Researcher: The target is a SAM domain-containing protein from Eumalacostraca: MTMTLGVEAAQAPKTKGKLTRPKPCYLWSTADVQKWFKRHCSEYFQLYSHLLIHHDITGKALVRMTEGTLIRLGITHPEHLEAIWREILKLRLKADIQEMKEIEMSSRI

The starting binder is a nanobody, numbered sequentially rather than by an antibody scheme: EVQLVESGGGLVQPGGSLRLSCAASGFTSPTHSMGWFRQAPGQEREFVALIQWEVPLSDYEDSAKGRFTISRDNAKNTVYLQMNSLKPEDTGVYFCAARESHRGDDKPKHYWGQGTQVTVSS

Here is the predicted structure of the unmutated complex.
């Protein structure tokens, strides 16, 4: 997937977020995880994407990873680990937010 | 049992600032996050900001970005929401919220404070 680095404003943006319901990350397949990794960790895709495939890392597994899990997968270079870990934490934060929003909606019944 | 106690709400003029505090106690897991939701009269409770405990990574609702800052003080087990450039549409009850995960539990536990009123009016 080609990144839109030089055309952020002009690229057909994906979802706007509020009126669309993108697939929650915990439902992501291994293929969805690969797309996410390529988009958000593009500098590391060629180096490490095979590790996520080899270990069948789905979105459910991705959002539950620890820094130690990444090390055990083979991502040990400190700067690479930090960058990838930060993107996973951002993804996890979004999942936490969505879950809390859904619980609020459910409690209204 | 986790308890969340909010403070810092009040009446402020448009353009003003307030700092909300949420003191927490009773967490038994380091895997938790805390944040703020708000509810305007006649509206649903809306997400405002959330910050993770493991690292101070945070995110905000779009309307809050650039005006609000969530932060934490580990020594006091307290989460803050600094609200600047307040607008009348920021009026509402602000609830502290927490999400706690335990190893061995299928579902995380969620907690809410009692809320603190923020009113932005001339």
């Amino acid at each position: 997937m080609t990144m839109t680095l030089g055309v952020e404003a002009a690229q057909a943006p994906k979802t706007k977020g509020k009126l669309t319901r993108p697939k929650p990350c915990y439902l992501w397949s291994t293929a969805d995880v690969q797309k996410w990794f390529k988009r958000h960790c593009s500098e590391y895709f060629q180096l490490y994407s095979h590790l996520l495939i080899h270990h069948d890392i789905t979105g459910k597994a991705l959002v539950r990873m620890t820094e130690g899990t990444l090390i055990r997968l083979g991502i040990t270079h400190p700067e690479h680990l930090e960058a990838i870990w930060r993107e996973i934490l951002k993804l996890r934060l979004k999942a936490d937010i969505q879950e809390m929003k859904e619980i609020e909606m459910s409690s209204r019944i | 049992e986790v308890q969340l106690v909010e403070s810092g709400g009040g009446l402020v003029q448009p353009g003003g600032s307030l700092r909300l505090s949420c003191a927490a106690s009773g967490f038994t897991s380091p895997t938790h996050s805390m944040g703020w939701f708000r509810q305007a009269p006649g509206q649903e409770r809306e997400f405002v900001a959330l910050i993770q405990w493991e690292v101070p990574l945070s995110d905000y609702e779009d309307s809050a970005k650039g005006r609000f800052t969530i932060s934490r003080d580990n020594a006091k087990n307290t989460v803050y929401l600094q609200m600047n450039s307040l607008k009348p549409e920021d009026t509402g009850v602000y609830f502290c919220a927490a999400r706690e995960s335990h190893r061995g539990d299928d579902k995380p536990k969620h907690y809410w404070g009692q809320g603190t009123q923020v009113t932005v009016s001339s």

How does it sit?

Modeller: Along one target helix. Its CDR2 covers target L89 to I97, while CDR3 and framework residues meet target D96 to E104. These structures and binding effects, however plausible, are computed rather than measured. Each mutant is compared with the parent sequence, the best design so far.

Researcher: Binder D59 rests against target L93. Is D59->S harmful or helpful?

Modeller: Harmful, the predictions suggest. No reliable pose emerges, so the reason is unclear.

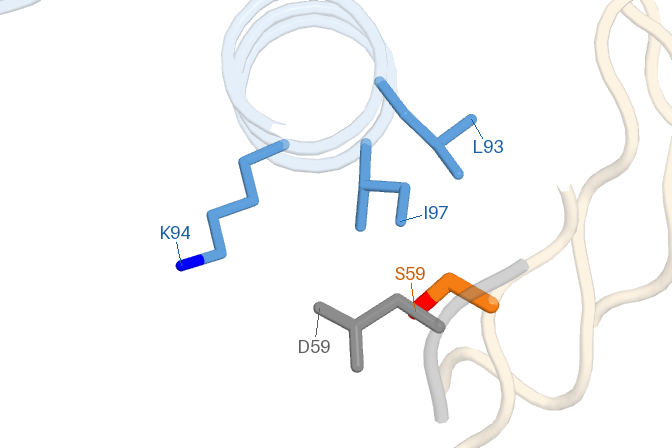
D59->S near target L93, K94 and I97, with the old side chain gray, the new orange and target residues blue. Dashes in these pictures mark polar contacts in a single prediction; the discussion ignores those that don't recur across predictions.

Researcher: Binder L50 contacts target L93, D96 and I97. Explain whether L50->D gains or loses affinity.

Modeller: It loses a great deal of predicted affinity. Its placement is uncertain, but a carboxylate probably suits neither the hydrophobic neighbours nor acidic target D96.

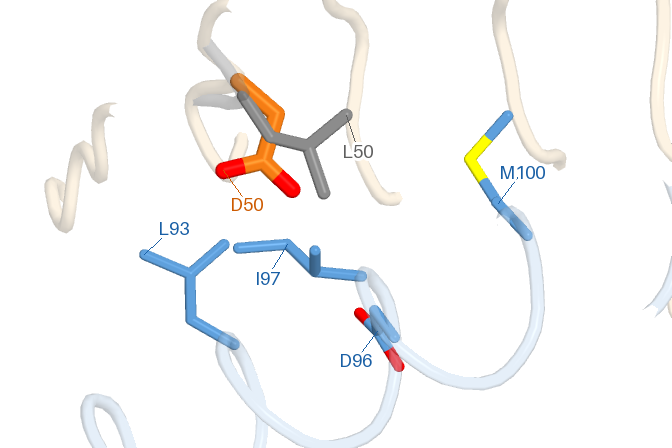
L50->D laid onto the earlier pose, with target L93, D96 and I97.

Researcher: Binder L57 lies against target L89 and K90, and binder S58 grazes target L93. Does L57->W/S58->Y compromise recognition?

Modeller: Yes, predicted recognition suffers, with no dependable pose. The aromatics may crowd CDR2, though neither can be blamed individually.

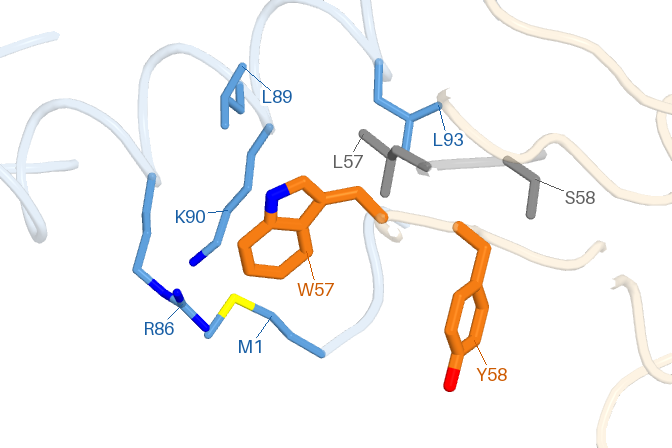
L57->W/S58->Y near target L89, K90 and L93.

Researcher: Binder S101, in CDR3, has no lasting contact. Would one anticipate weaker binding from S101->Y?

Modeller: No, better binding is predicted, and this becomes the parent sequence. Tyrosine meets target V63, R64 and R92 and hydrogen-bonds to target D96, probably bridging a gap serine cannot span. Binder D105 also gains a backbone hydrogen bond with target R64.

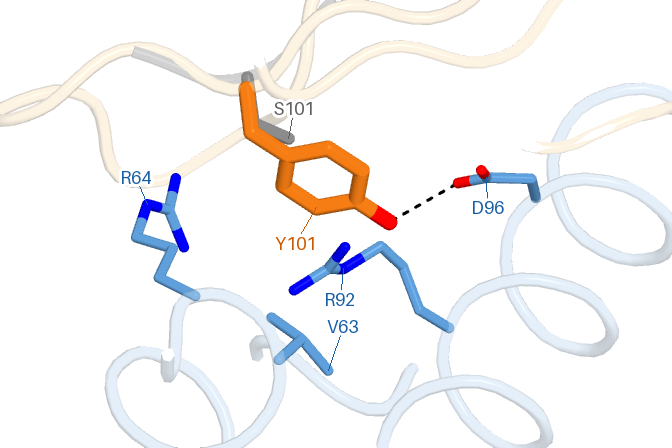
S101->Y with target V63, R64, R92 and D96, the old binder laid onto the new pose.

Researcher: Binder L57 now touches target L89, K90 and L93. Is L57->I harmful or helpful?

Modeller: Neither, by prediction, so leucine stays. Isoleucine trades target L93 for R86, plausibly an even exchange of packing.

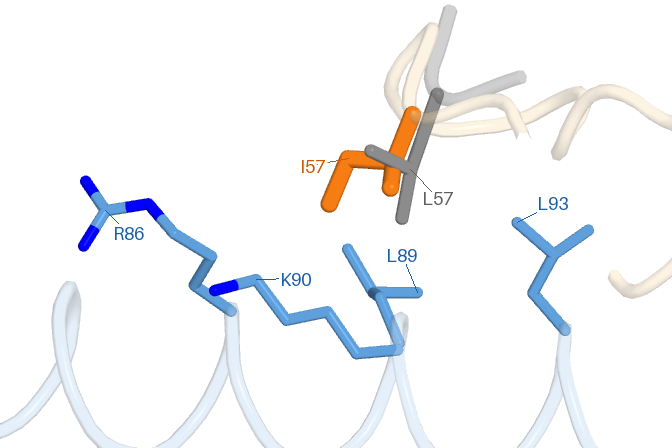
L57->I beside target R86, L89, K90 and L93.

Researcher: Binder Q52, in CDR2, touches target L93 and hydrogen-bonds to target L89's backbone. Does Q52->A gain or lose affinity?

Modeller: It gains predicted affinity and is carried forward. Alanine only brushes target R92 and L93, but binder E54 now reaches target W85 and L89. Removing bulk may let the loop settle closer.

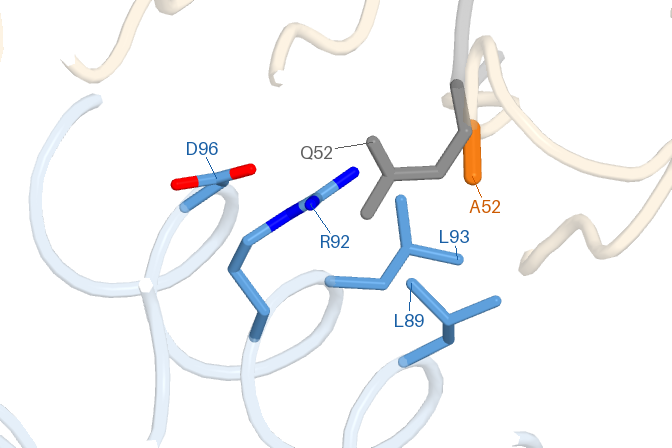
Q52->A near target L89, R92 and L93.

Researcher: Binder S33, in CDR1, hydrogen-bonds to target D96. Does S33->A compromise recognition?

Modeller: Yes, modelled recognition is compromised. Alanine skims target L93 and D96, and losing the hydroxyl's hydrogen bond is the likely cost.

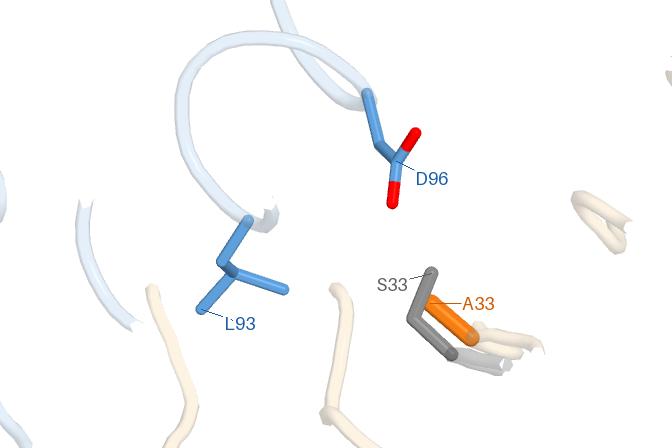
S33->A beside target L93 and D96.

Researcher: Would one anticipate weaker binding from S33->M, replacing that same partner of target D96?

Modeller: Yes, much weaker binding is predicted. Methionine contacts target L93, D96 and I97, but the pose shifts and binder R45 loses its salt bridge to target E104. The longer side chain seems not to fit.

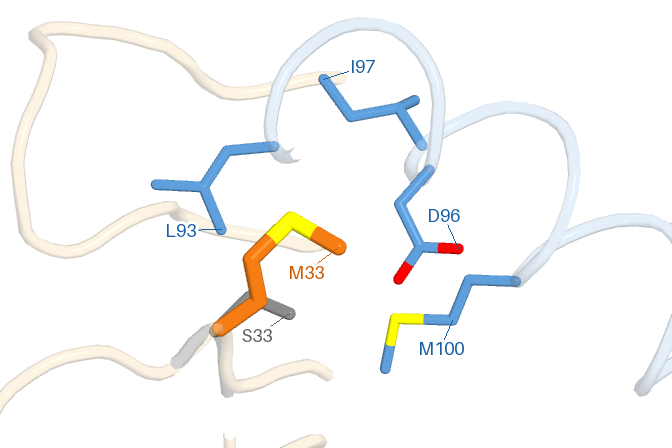
S33->M with target L93, D96 and I97, the old binder laid onto the new pose.

Researcher: Binder L57 touches target L89, K90 and L93, while CDR3's H110 touches target I103. Is L57->I/H110->N harmful or helpful?

Modeller: Helpful, by prediction, and both enter the parent sequence. Isoleucine meets target R86, L89 and K90; asparagine scarcely reaches target E99, M100 and I103. The earlier neutral L57->I hints that H110->N matters, but the background has changed, so credit is uncertain.

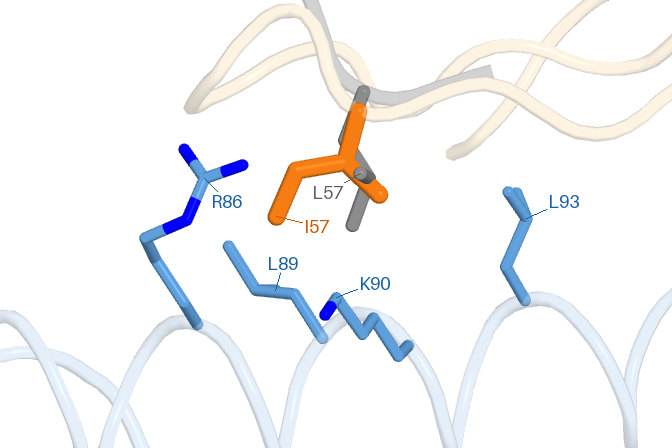
L57->I among target R86, L89, K90 and L93.

Researcher: Binder I57 sits on target R86, L89 and K90. Explain whether I57->Q gains or loses affinity.

Modeller: It loses predicted affinity. Glutamine makes only glancing contact there, suggesting that a polar amide poorly replaces aliphatic packing.

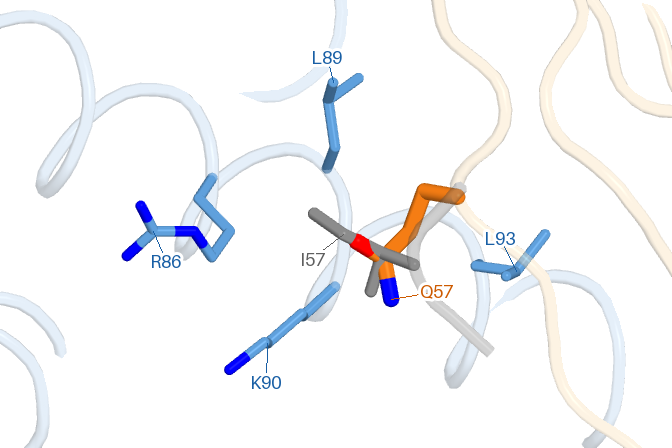
I57->Q beside target R86, L89 and K90.

Researcher: Binder E54, in CDR2, leans on target W85 and forms a salt bridge with target R92. Does E54->G compromise recognition?

Modeller: Yes, predicted recognition weakens. Glycine holds no contact, and binder T31 and H32 also release target R92. The glutamate may position that arginine for CDR1.

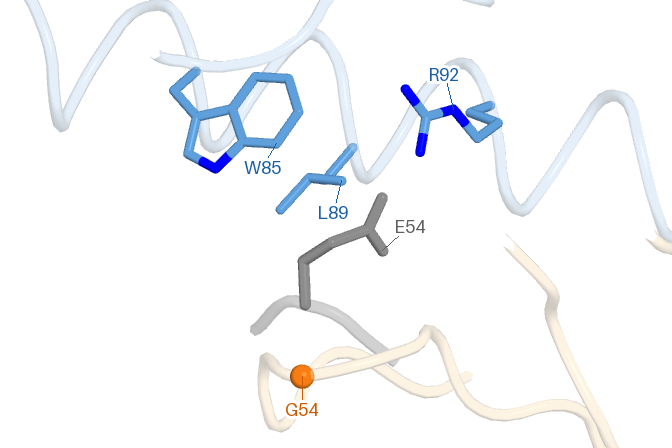
E54->G near target W85, L89 and R92.

Researcher: Binder E54 holds target W85 and R92, while CDR3's A98 grazes target M100. Would one anticipate weaker binding from E54->T/A98->L?

Modeller: Yes, far weaker binding is expected. Threonine merely brushes target L89, and leucine finds no steady partner. The lost salt bridge probably contributes, though the substitutions cannot be separated.

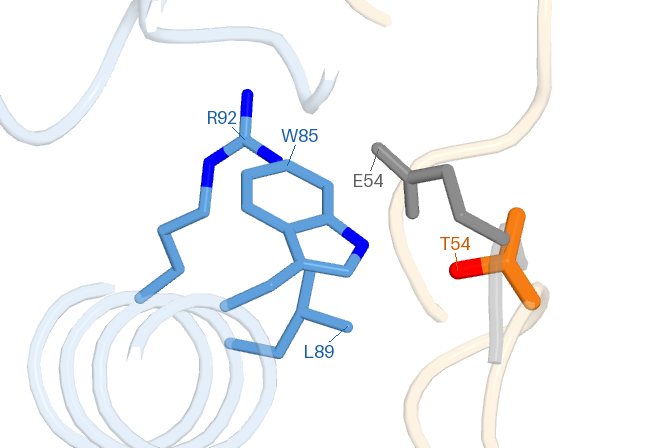
E54->T near target W85, L89 and R92.

Researcher: Binder A98 and N110 both skim target M100, the latter also target E99 and I103. Is A98->W/N110->F harmful or helpful?

Modeller: Harmful, as modelled. Phenylalanine presses against those residues, tryptophan makes no stable contact, and binder R99 loses its packing on target E99 and M100. Added bulk may disturb CDR3.

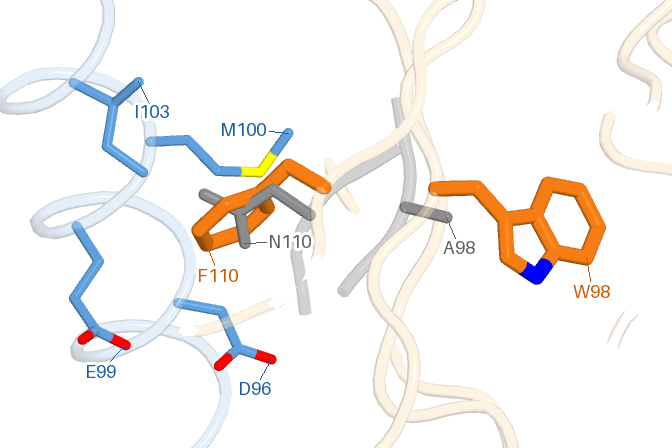
A98->W/N110->F near target E99, M100 and I103.

Researcher: Binder Y101 engages target R64, R92 and D96. Binder D106 has a salt bridge with target K60 and a backbone hydrogen bond with target R64. Does Y101->N/D106->Q gain or lose affinity?

Modeller: It loses computed affinity. Neither replacement keeps a steady contact, so the missing ring, the missing charge or both could be responsible.

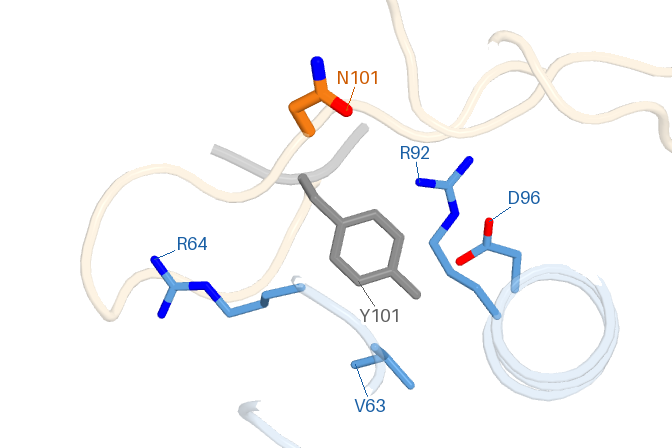
Y101->N near target R64, R92 and D96.

Researcher: Binder N110 lightly touches target E99, M100 and I103. Does N110->Y compromise recognition?

Modeller: Yes, severely, in the predictions. Tyrosine lies against those residues and hydrogen-bonds to target E99, yet binder T31 and H32 lose target R92. A large ring here may gain local contact at the expense of the overall fit.

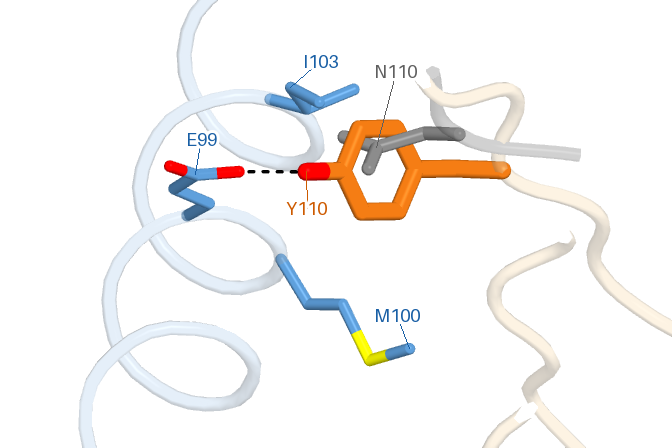
N110->Y beside target E99, M100 and I103.

Researcher: In CDR3, R99 forms a salt bridge with target D96 and lies along target E99 and M100, while binder Y111 grazes that methionine. Would one anticipate weaker binding from R99->Q/Y111->N?

Modeller: Yes, much weaker binding is predicted. Glutamine still touches target D96 and M100, while asparagine has no lasting contact. Losing the charge pair is a plausible cause, but is not isolated.

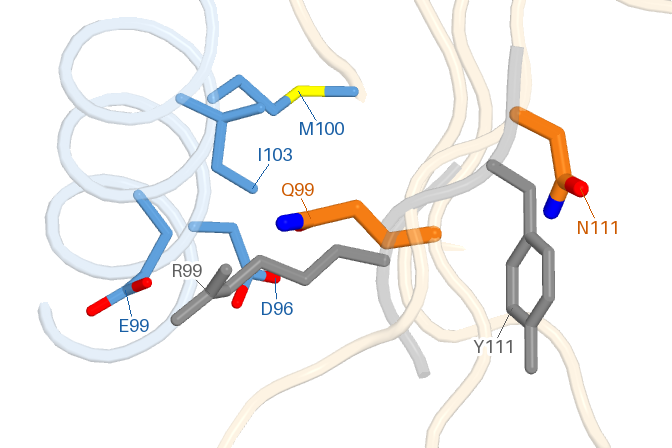
R99->Q/Y111->N near target D96, E99 and M100.

Researcher: Binder D105, in CDR3, makes a backbone hydrogen bond with target R64. Is D105->T harmful or helpful?

Modeller: Neither, by prediction, so aspartate stays. Threonine keeps the bond, presumably because it needs no particular side chain.

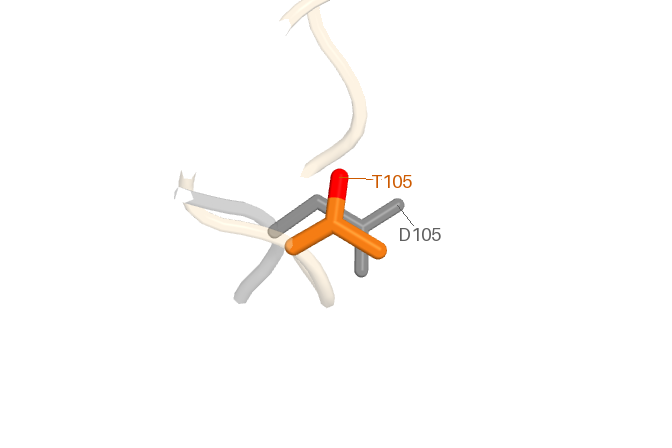
D105->T, with no target residue close enough to draw.

Researcher: Binder I57 contacts target R86, L89 and K90. Explain whether I57->Y gains or loses affinity.

Modeller: It loses modelled affinity. Tyrosine lies on target K90 and L93 instead, and binder E54 leaves target W85. The ring may unsettle CDR2.

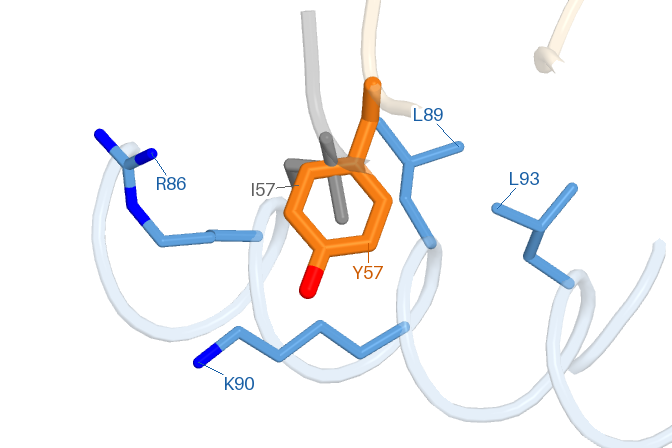
I57->Y among target R86, L89, K90 and L93.

Researcher: Binder S33 hydrogen-bonds to target D96. Does S33->K compromise recognition?

Modeller: Yes, predicted recognition falls sharply. Lysine touches target L93 and forms a salt bridge with target D96, but binder T31 and H32 lose target R92. As with methionine, size probably outweighs the new contacts.

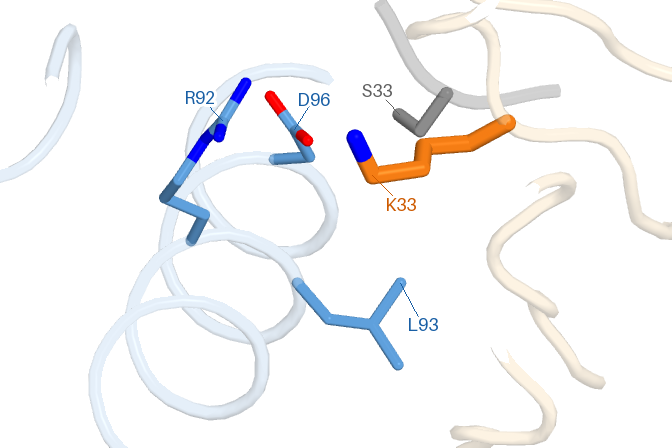
S33->K beside target R92, L93 and D96.

Researcher: Which design is best overall?

Modeller: The one carrying Q52->A/L57->I/S101->Y/H110->N, with a confidently modelled interface and far better predicted binding than the start: EVQLVESGGGLVQPGGSLRLSCAASGFTSPTHSMGWFRQAPGQEREFVALIAWEVPISDYEDSAKGRFTISRDNAKNTVYLQMNSLKPEDTGVYFCAAREYHRGDDKPKNYWGQGTQVTVSS

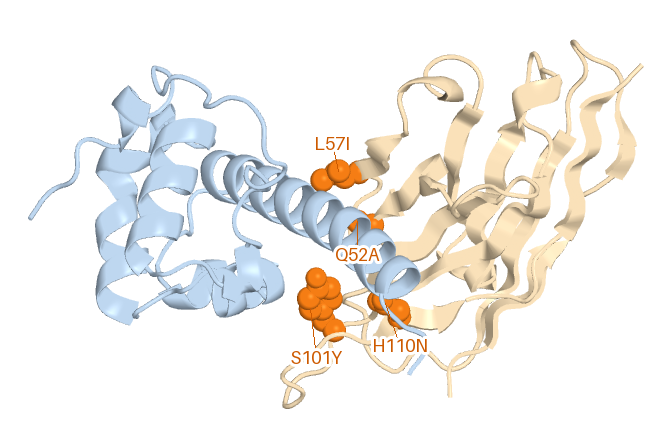
The final complex, with the target pale blue, the binder pale orange and side chains changed from the start as orange spheres.

Researcher: What does this target want from a binder?

Modeller: The predictions favor hydrophobic cover along its helix: binder L50 on target L93 and I97, leucine or isoleucine at binder position 57 on target L89, and framework F37, F47 and W112 around target I97 and M100.

They also favor well-fitted polar partners. Binder S33, R99 and Y101 converge on target D96, while binder E54 and D106 pair with target R92 and K60, respectively.

On the binder, they favor serine at 33, alanine at 52 and a modest side chain at 110. They disfavor an acid at 50, long side chains at 33, glutamine at 57, and large aromatics at 57 or 110, even where these add contacts.